Student: The target is an Hsp20/alpha crystallin family protein from Bacillaceae.

Target sequence: MSFENLEKIFQFHENPTNEKLWNNLFQDASQQAFFSNRNSIKSNNQFPPCDFYVKDGHYFIEVELPGIMSENIGIKCEGNELHIAGQYKTLHEEYAYYLKERQNRSFHKVITLPTTFIKEDISCELKYGILSVKIPQP

Starting minibinder: SMKVLKEAIEDFIELLKERGANDYLKKAEKLEKKVKKGDLKAILKFIKVAKKVAKYAKNNDYDEDLYNIAFWVMWLLGSAYEVLAKEKEAAQ

Folding the sequences together gives this model.
Amino acid sequence: MSFENLEKIFQFHENPTNEKLWNNLFQDASQQAFFSNRNSIKSNNQFPPCDFYVKDGHYFIEVELPGIMSENIGIKCEGNELHIAGQYKTLHEEYAYYLKERQNRSFHKVITLPTTFIKEDISCELKYGILSVKIPQP
Amino acid sequence: SMKVLKEAIEDFIELLKERGANDYLKKAEKLEKKVKKGDLKAILKFIKVAKKVAKYAKNNDYDEDLYNIAFWVMWLLGSAYEVLAKEKEAAQ
């Protein structure tokens, strides 16, 4: 309900037993290597919809993920990139659909943060179908 | 959870079938049972397969869906590896 440490909600690993594994995962997954075309504040696609703004000394990133469960979301700050990845499962094989428009897909949103920020105080909240990430400005 | 991981692996394998990525599909299917049982070596091998699939997706008309599920599987397996490796150390 309130902002909480990323580690408590989304299983952030401070002291990984295989640090090389995690470094290689995010190094190869850099948004600029996959969707790079220009400029410093970019996201890699339109899904999930995302806003990035500053208010009252904090950066806020809001992601529309109605009905998602926290165990289906991964969040990690790697370098100056915020990675938000997961699986949004809306398709149920046992249902007979007459209309199917809600997205059934995995996602990987990468948001490039400004170079001056405080990593240690990143917190997040999942409320009313919105994932909110709060990052203090230096 | 193991349920989220198993579902993600199943969707990954199904998408490999849909894309006709037969070499990667064969490797993933060979490892699937051991990965679902928490075999640490199989988990690391599966992550390597998923990493190659992610690269393949980038080079094959930017197949975003295949890339994203491959990346998510790697994330979940990395998290499972950390939990299981720490449990194994604590049991010694």

Tutor: All structures and binding effects here are computed, not measured in a laboratory.

Student: What happens with Asp65 to Gly and Ala85 to Glu, in the binder's fourth helix?

Tutor: Computed binding goes up, making this the best design so far. Gly65 gives up a faint contact with target Arg105, and Glu85 only grazes target Thr17 and Asn18. Binder Ile69 gains packing against target Gln87, but other contacts disappear, so the cause is unclear.

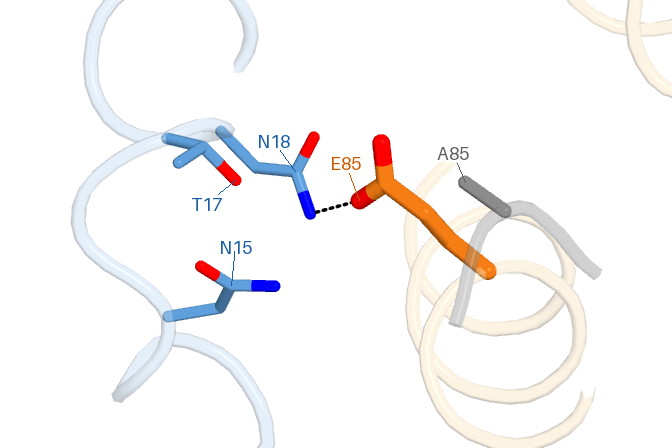
Ala85 to Glu near target Asn15, Thr17 and Asn18, with the old side chain gray, the new one orange and target residues blue. Only one of the repeated predictions is pictured each time, with dashes for its possible hydrogen bonds; the description keeps to bonds found in a majority of the models.

Student: And Gly78 to Ile with Glu85 to Gln, on that helix?

Tutor: That is a predicted gain, and both are kept. Glycine scarcely reached the target, whereas Ile78 nestles against its helical Leu21, Trp22 and Leu25. Gln85 stays peripheral, so covering that hydrophobic patch is the likelier cause.

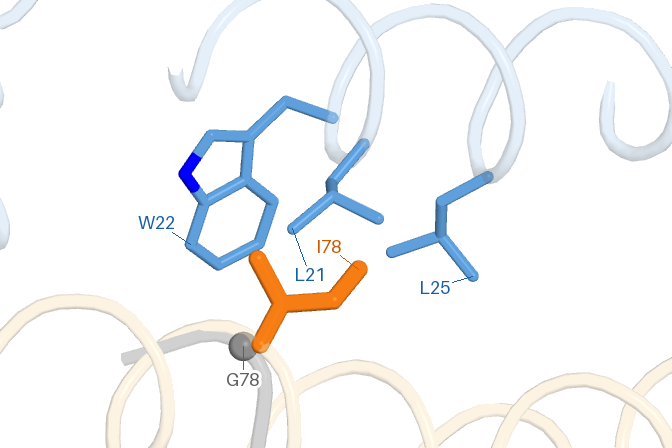
Gly78 to Ile beside target Leu21, Trp22 and Leu25.

Student: What about Lys58 to Arg in the third helix and Asn68 to Thr in the fourth?

Tutor: The mutant is predicted to bind more weakly and is dropped. Residue 58 moves from near target Asp28 to Gln32. Thr68 still hydrogen-bonds to target Ser106, but no longer to its backbone, and binder Glu7 loses its salt bridge with target Lys89.

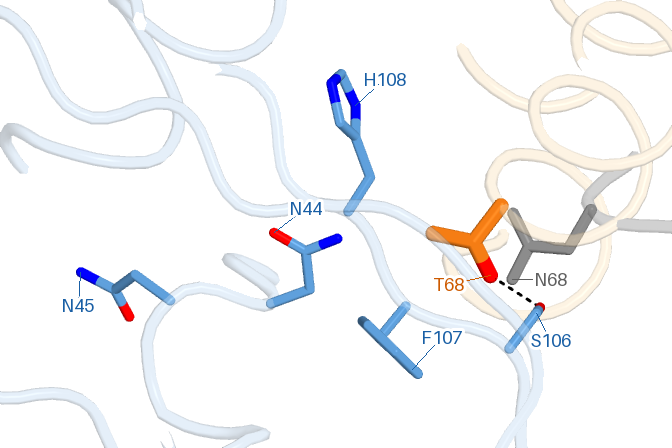
Asn68 to Thr beside target Ser106, Phe107 and His108.

Student: Glu7 to Asp in the first helix, with Trp75 to Val?

Tutor: Computed binding falls sharply, so neither stays. Trp75 spans the target's helical Trp22, Leu25 and Phe26 and strand residues including Gly74 and Ala85. Valine reaches only Trp22, probably leaving a cavity. Asp7 also loses the Lys89 bridge.

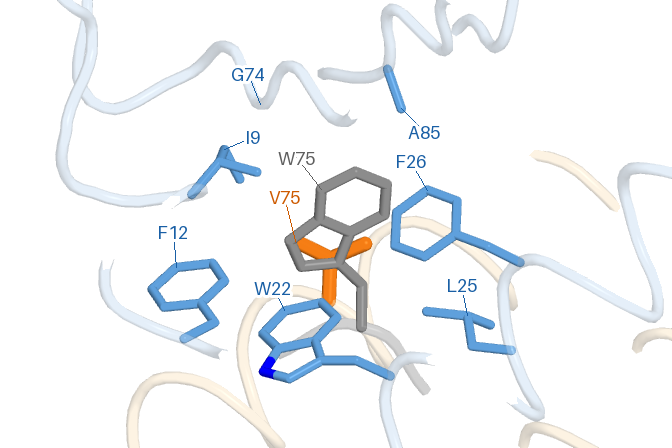
Trp75 to Val among target Trp22, Leu25, Phe26, Gly74 and Ala85.

Student: How do Ile69 to Val and Ser79 to Glu fare?

Tutor: They are predicted to impair binding and are discarded. Valine loses isoleucine's packing on target Gln87 and Ser106, and its backbone hydrogen bond to Ser106. Glu79 leans on target Trp22, perhaps an awkward neighbour for a charge.

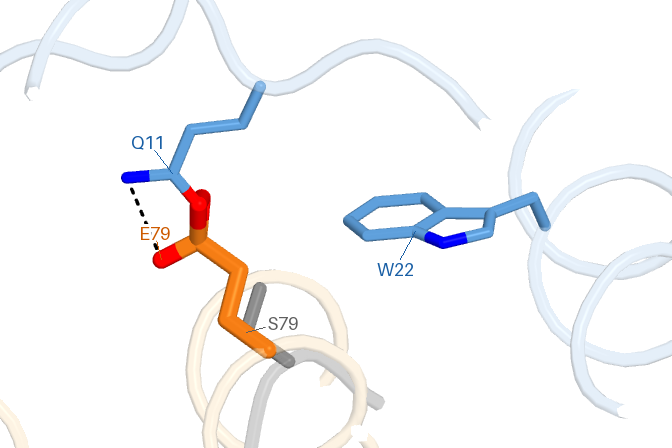
Ser79 to Glu near target Gln11 and Trp22.

Student: Suppose Asn68 goes to Trp and Trp72 to Leu?

Tutor: A large predicted loss rules that out. No reliable bound arrangement emerges, so the new contacts are unknown. The mutations remove Asn68's hydrogen bond to target Ser106 and the broad ring lying across target Gly74, Ala85 and Gly86; either could matter.

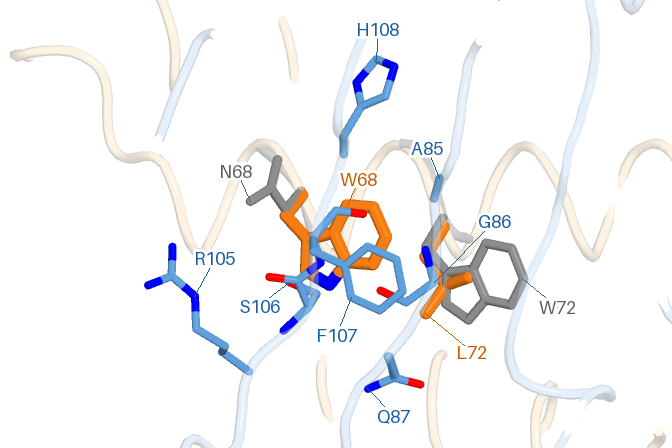
Asn68 to Trp and Trp72 to Leu, overlaid on the earlier design's pose, near target Ala85 to Gln87 and Arg105 to His108.

Student: What of Asp11 to Thr in the first helix and Tyr67 to Asn in the fourth?

Tutor: Computed binding drops steeply, and the mutant is set aside. Thr11 keeps the hydrogen bond to target Gln87 but cannot form aspartate's salt bridge with Lys89. Binder Glu7 loses its bridge too, suggesting that this lysine needs acidic partners. Residue 67 makes only glancing contacts either way.

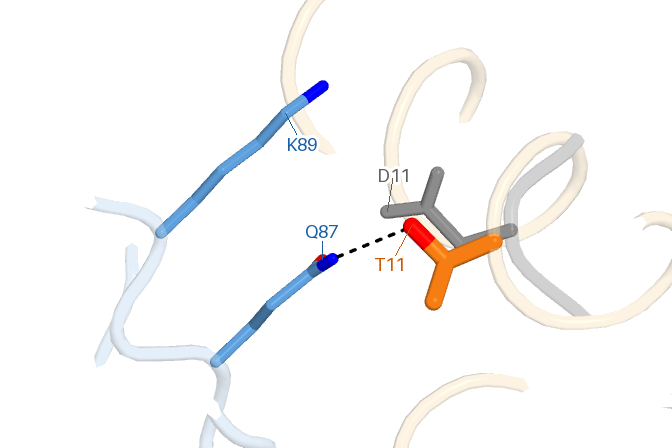
Asp11 to Thr beside target Gln87 and Lys89.

Student: And Tyr62 to Ser, in a loop, with Ile69 to Thr, Ser79 to Leu and Glu82 to Ile?

Tutor: Together they give a predicted loss and are not kept. Ser62 meets target Phe35, and Leu79 packs against target Phe12 and Trp22. However, Ile82 cannot hydrogen-bond to Trp22 as glutamate does, and Thr69 bonds to target Ser106 without isoleucine's packing. Those losses may outweigh the additions.

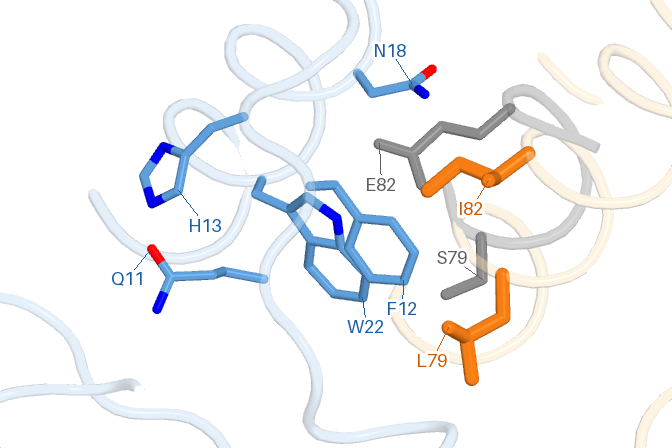
Ser79 to Leu and Glu82 to Ile near target Phe12, His13, Asn18 and Trp22.

Student: What about Val4 to Ser, Glu7 to Asp, Lys58 to Arg and Asn68 to Thr?

Tutor: This mutant is predicted to bind more tightly and becomes the best design so far. Where valine only packed against target Glu71, Ser4 hydrogen-bonds to its backbone and to Asn72. Asp7's backbone bonds to target Gln87, while binder Glu10 takes over the bridge to Lys89. Arg58 reaches the target's Asp28 backbone and Phe34, and Thr68 bonds to Ser106. Arg58 and Thr68 lowered computed binding as a pair, so the first-helix mutations appear to tip the balance.

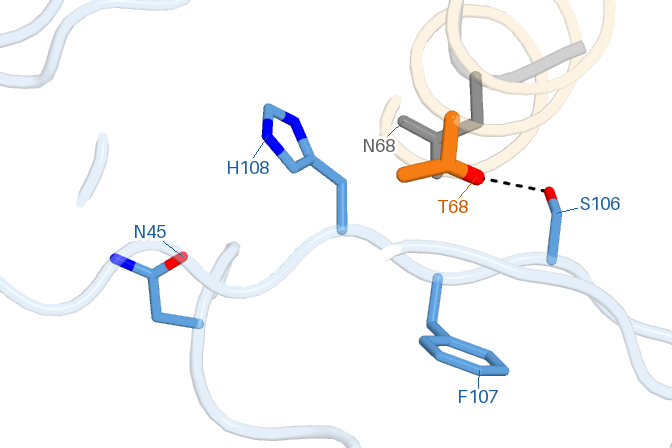
Asn68 to Thr near target Asn45, Ser106, Phe107 and His108.

Student: From there, Ala8 to Thr, Arg58 to His, Asn59 to Gln and Ile69 to Val?

Tutor: Computed binding goes far down, so none is retained. Thr8 gains a hydrogen bond to target Gln87, His58 trades target Asp28 and Phe34 for Gln32 and Ser36, and residue 59 stays out of contact. Val69 again slips from target Ser106, and binder Ser4 and Asp7 lose hydrogen bonds, suggesting a widely loosened fit.

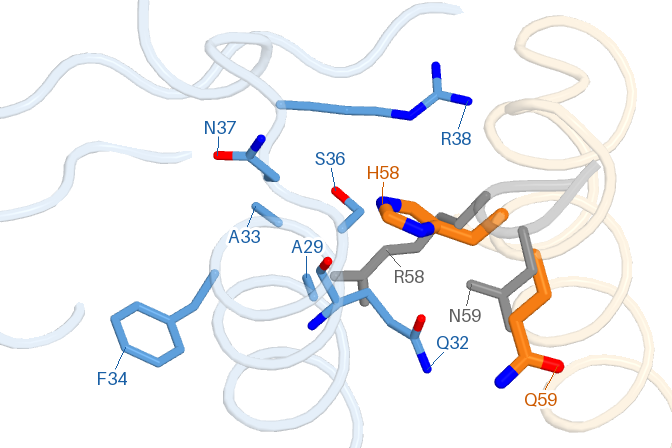
Arg58 to His and Asn59 to Gln near target Gln32, Phe34 and Ser36.

Student: Glu10 to Ile with Glu64 to Lys?

Tutor: The predicted loss is large, and both are dropped. The salt bridges from Glu10 to target Lys89 and from Glu64 to target Arg105 vanish, and the binder shifts. Lys64 finds no stable partner, plausibly because arginine repels it.

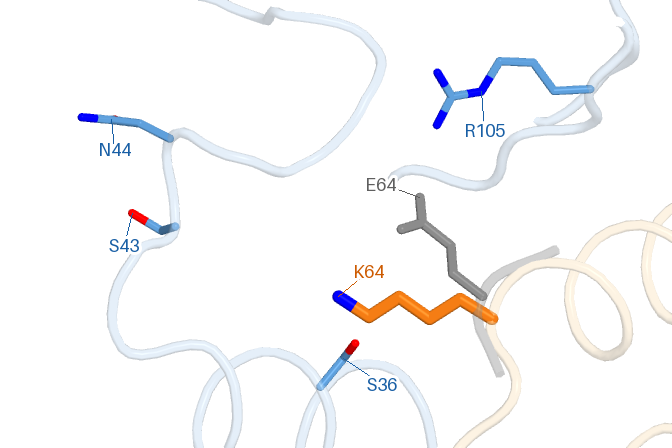
Glu64 to Lys near target Asn44 and Arg105.

Student: How about Leu44 to Phe, in the third helix, with Tyr62 to Glu?

Tutor: They are predicted to weaken binding and are left behind. Phe44 rests on target Leu21 just as leucine does. Glu62 still touches target Phe34 but loses tyrosine's packing and hydrogen bond with target Asn44. Binder Glu64's salt bridge also goes, so the loop mutation looks more responsible.

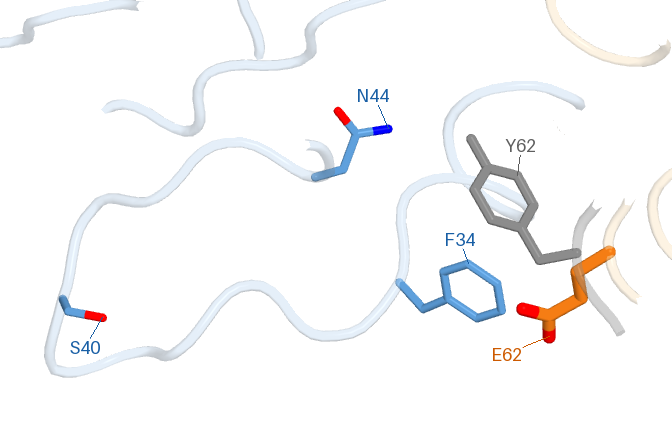
Tyr62 to Glu near target Phe34, Ser40 and Asn44.

Student: And Ile69 to Tyr with Met74 to Val?

Tutor: That mutant is predicted to bind much more weakly and is discarded. Local contacts explain little: Tyr69 keeps target Ser106 and adds Gln87, while Val74 still meets target Leu25. Binder Ser4 and Asp7 lose hydrogen bonds, so the first helix may be displaced.

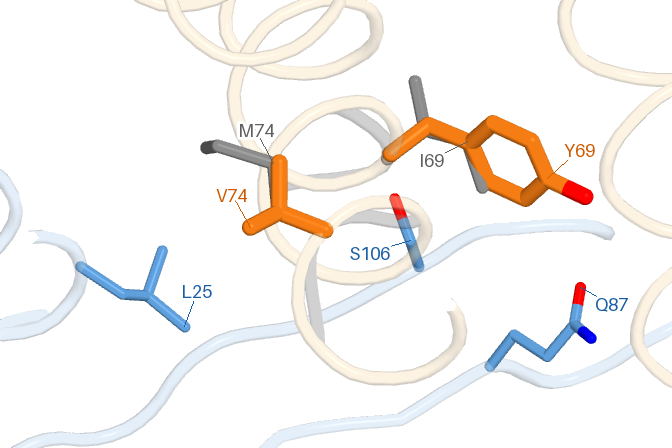
Ile69 to Tyr and Met74 to Val with target Leu25, Gln87 and Ser106.

Student: What do Asp7 to Glu and Thr68 to Gly do?

Tutor: Computed binding plunges, so neither is adopted. Glycine has no side chain to bond to target Ser106 or pack against Phe107, and it tends to destabilize helices. Glu7 only brushes target Lys89, the binder shifts, and its Glu10 loses the bridge to that lysine.

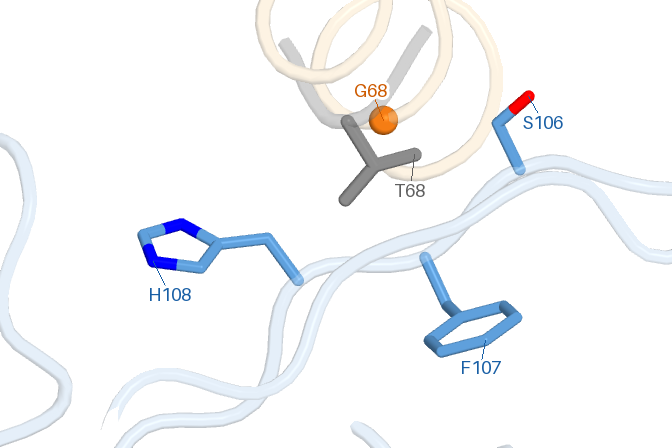
Thr68 to Gly beside target Ser106, Phe107 and His108.

Student: Tyr62 to Leu with Trp72 to Tyr?

Tutor: They bring a large predicted loss and are not kept. Leu62 lets go of target Phe34 and Asn44. Tyr72 hydrogen-bonds to the backbone of target Asn72 but no longer covers Ile73 and Gly74, a surface that probably suits tryptophan's wider ring.

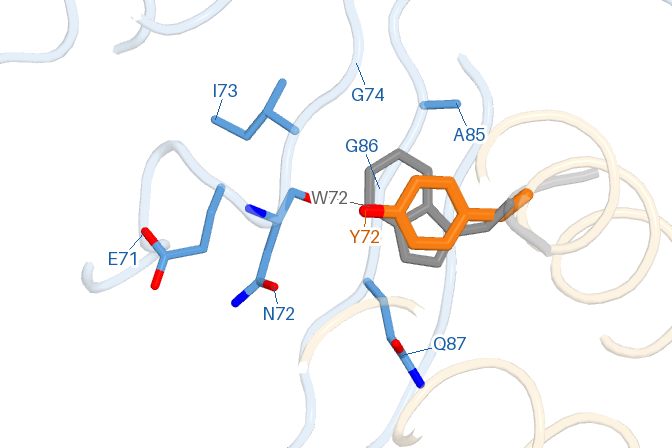
Trp72 to Tyr over target Glu71 to Gly74 and Ala85 to Gln87.

Student: And Ile78 to Trp with Glu82 to Gln?

Tutor: Computed binding goes down, and both are dropped. Trp78 touches the same target residues as isoleucine, but binder Leu44 and Trp75 lose packing on that patch, hinting at crowding. Gln82 leaves target His13 and Trp22 for Asn15, giving up glutamate's hydrogen bond.

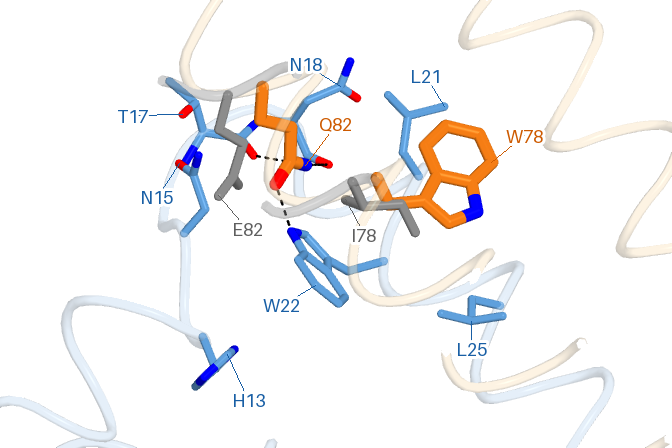
Ile78 to Trp and Glu82 to Gln near target His13, Asn15, Asn18, Leu21, Trp22 and Leu25.

Student: Which design is best overall?

Tutor: The one combining Val4 to Ser, Glu7 to Asp, Lys58 to Arg, Asp65 to Gly, Asn68 to Thr, Gly78 to Ile and Ala85 to Gln. It is predicted to bind far more tightly than the starting design, with a confidently modelled interface.

Final sequence: SMKSLKDAIEDFIELLKERGANDYLKKAEKLEKKVKKGDLKAILKFIKVAKKVAKYARNNDYDEGLYTIAFWVMWLLISAYEVLQKEKEAAQ

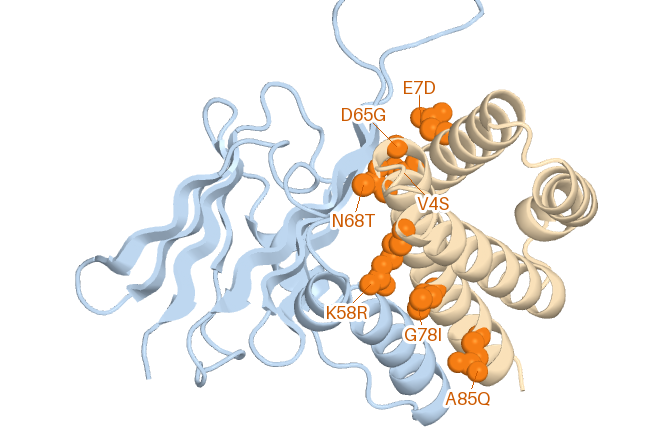
The final complex, with the target pale blue, the binder pale orange and side chains that differ from the start as orange spheres.

Student: So what does this target want from a binder?

Tutor: Since mutations came in groups, individual roles are inferred. The predictions favor a hydrophobic fourth helix, with binder Phe71, Trp72 and Trp75 covering the target's strands and its Trp22, Leu25 and Phe26, and Ile78 extending to Leu21. Alongside, they favor Thr68 and Ile69 against target Ser106, and Tyr62 against target Phe34 and Asn44.

Around that core, they favor acidic binder residues: Glu10 and Asp11 for target Lys89, Glu64 for Arg105 and Glu82 for Trp22. Short, polar Ser4 and Asp7 suit the target's Asn72 and Gln87 region, and Arg58 fits in their company. The predictions argue against shrinking the tryptophans, replacing Ile69 or Tyr62, removing or reversing those negative charges, and putting tryptophan at binder position 68 or 78.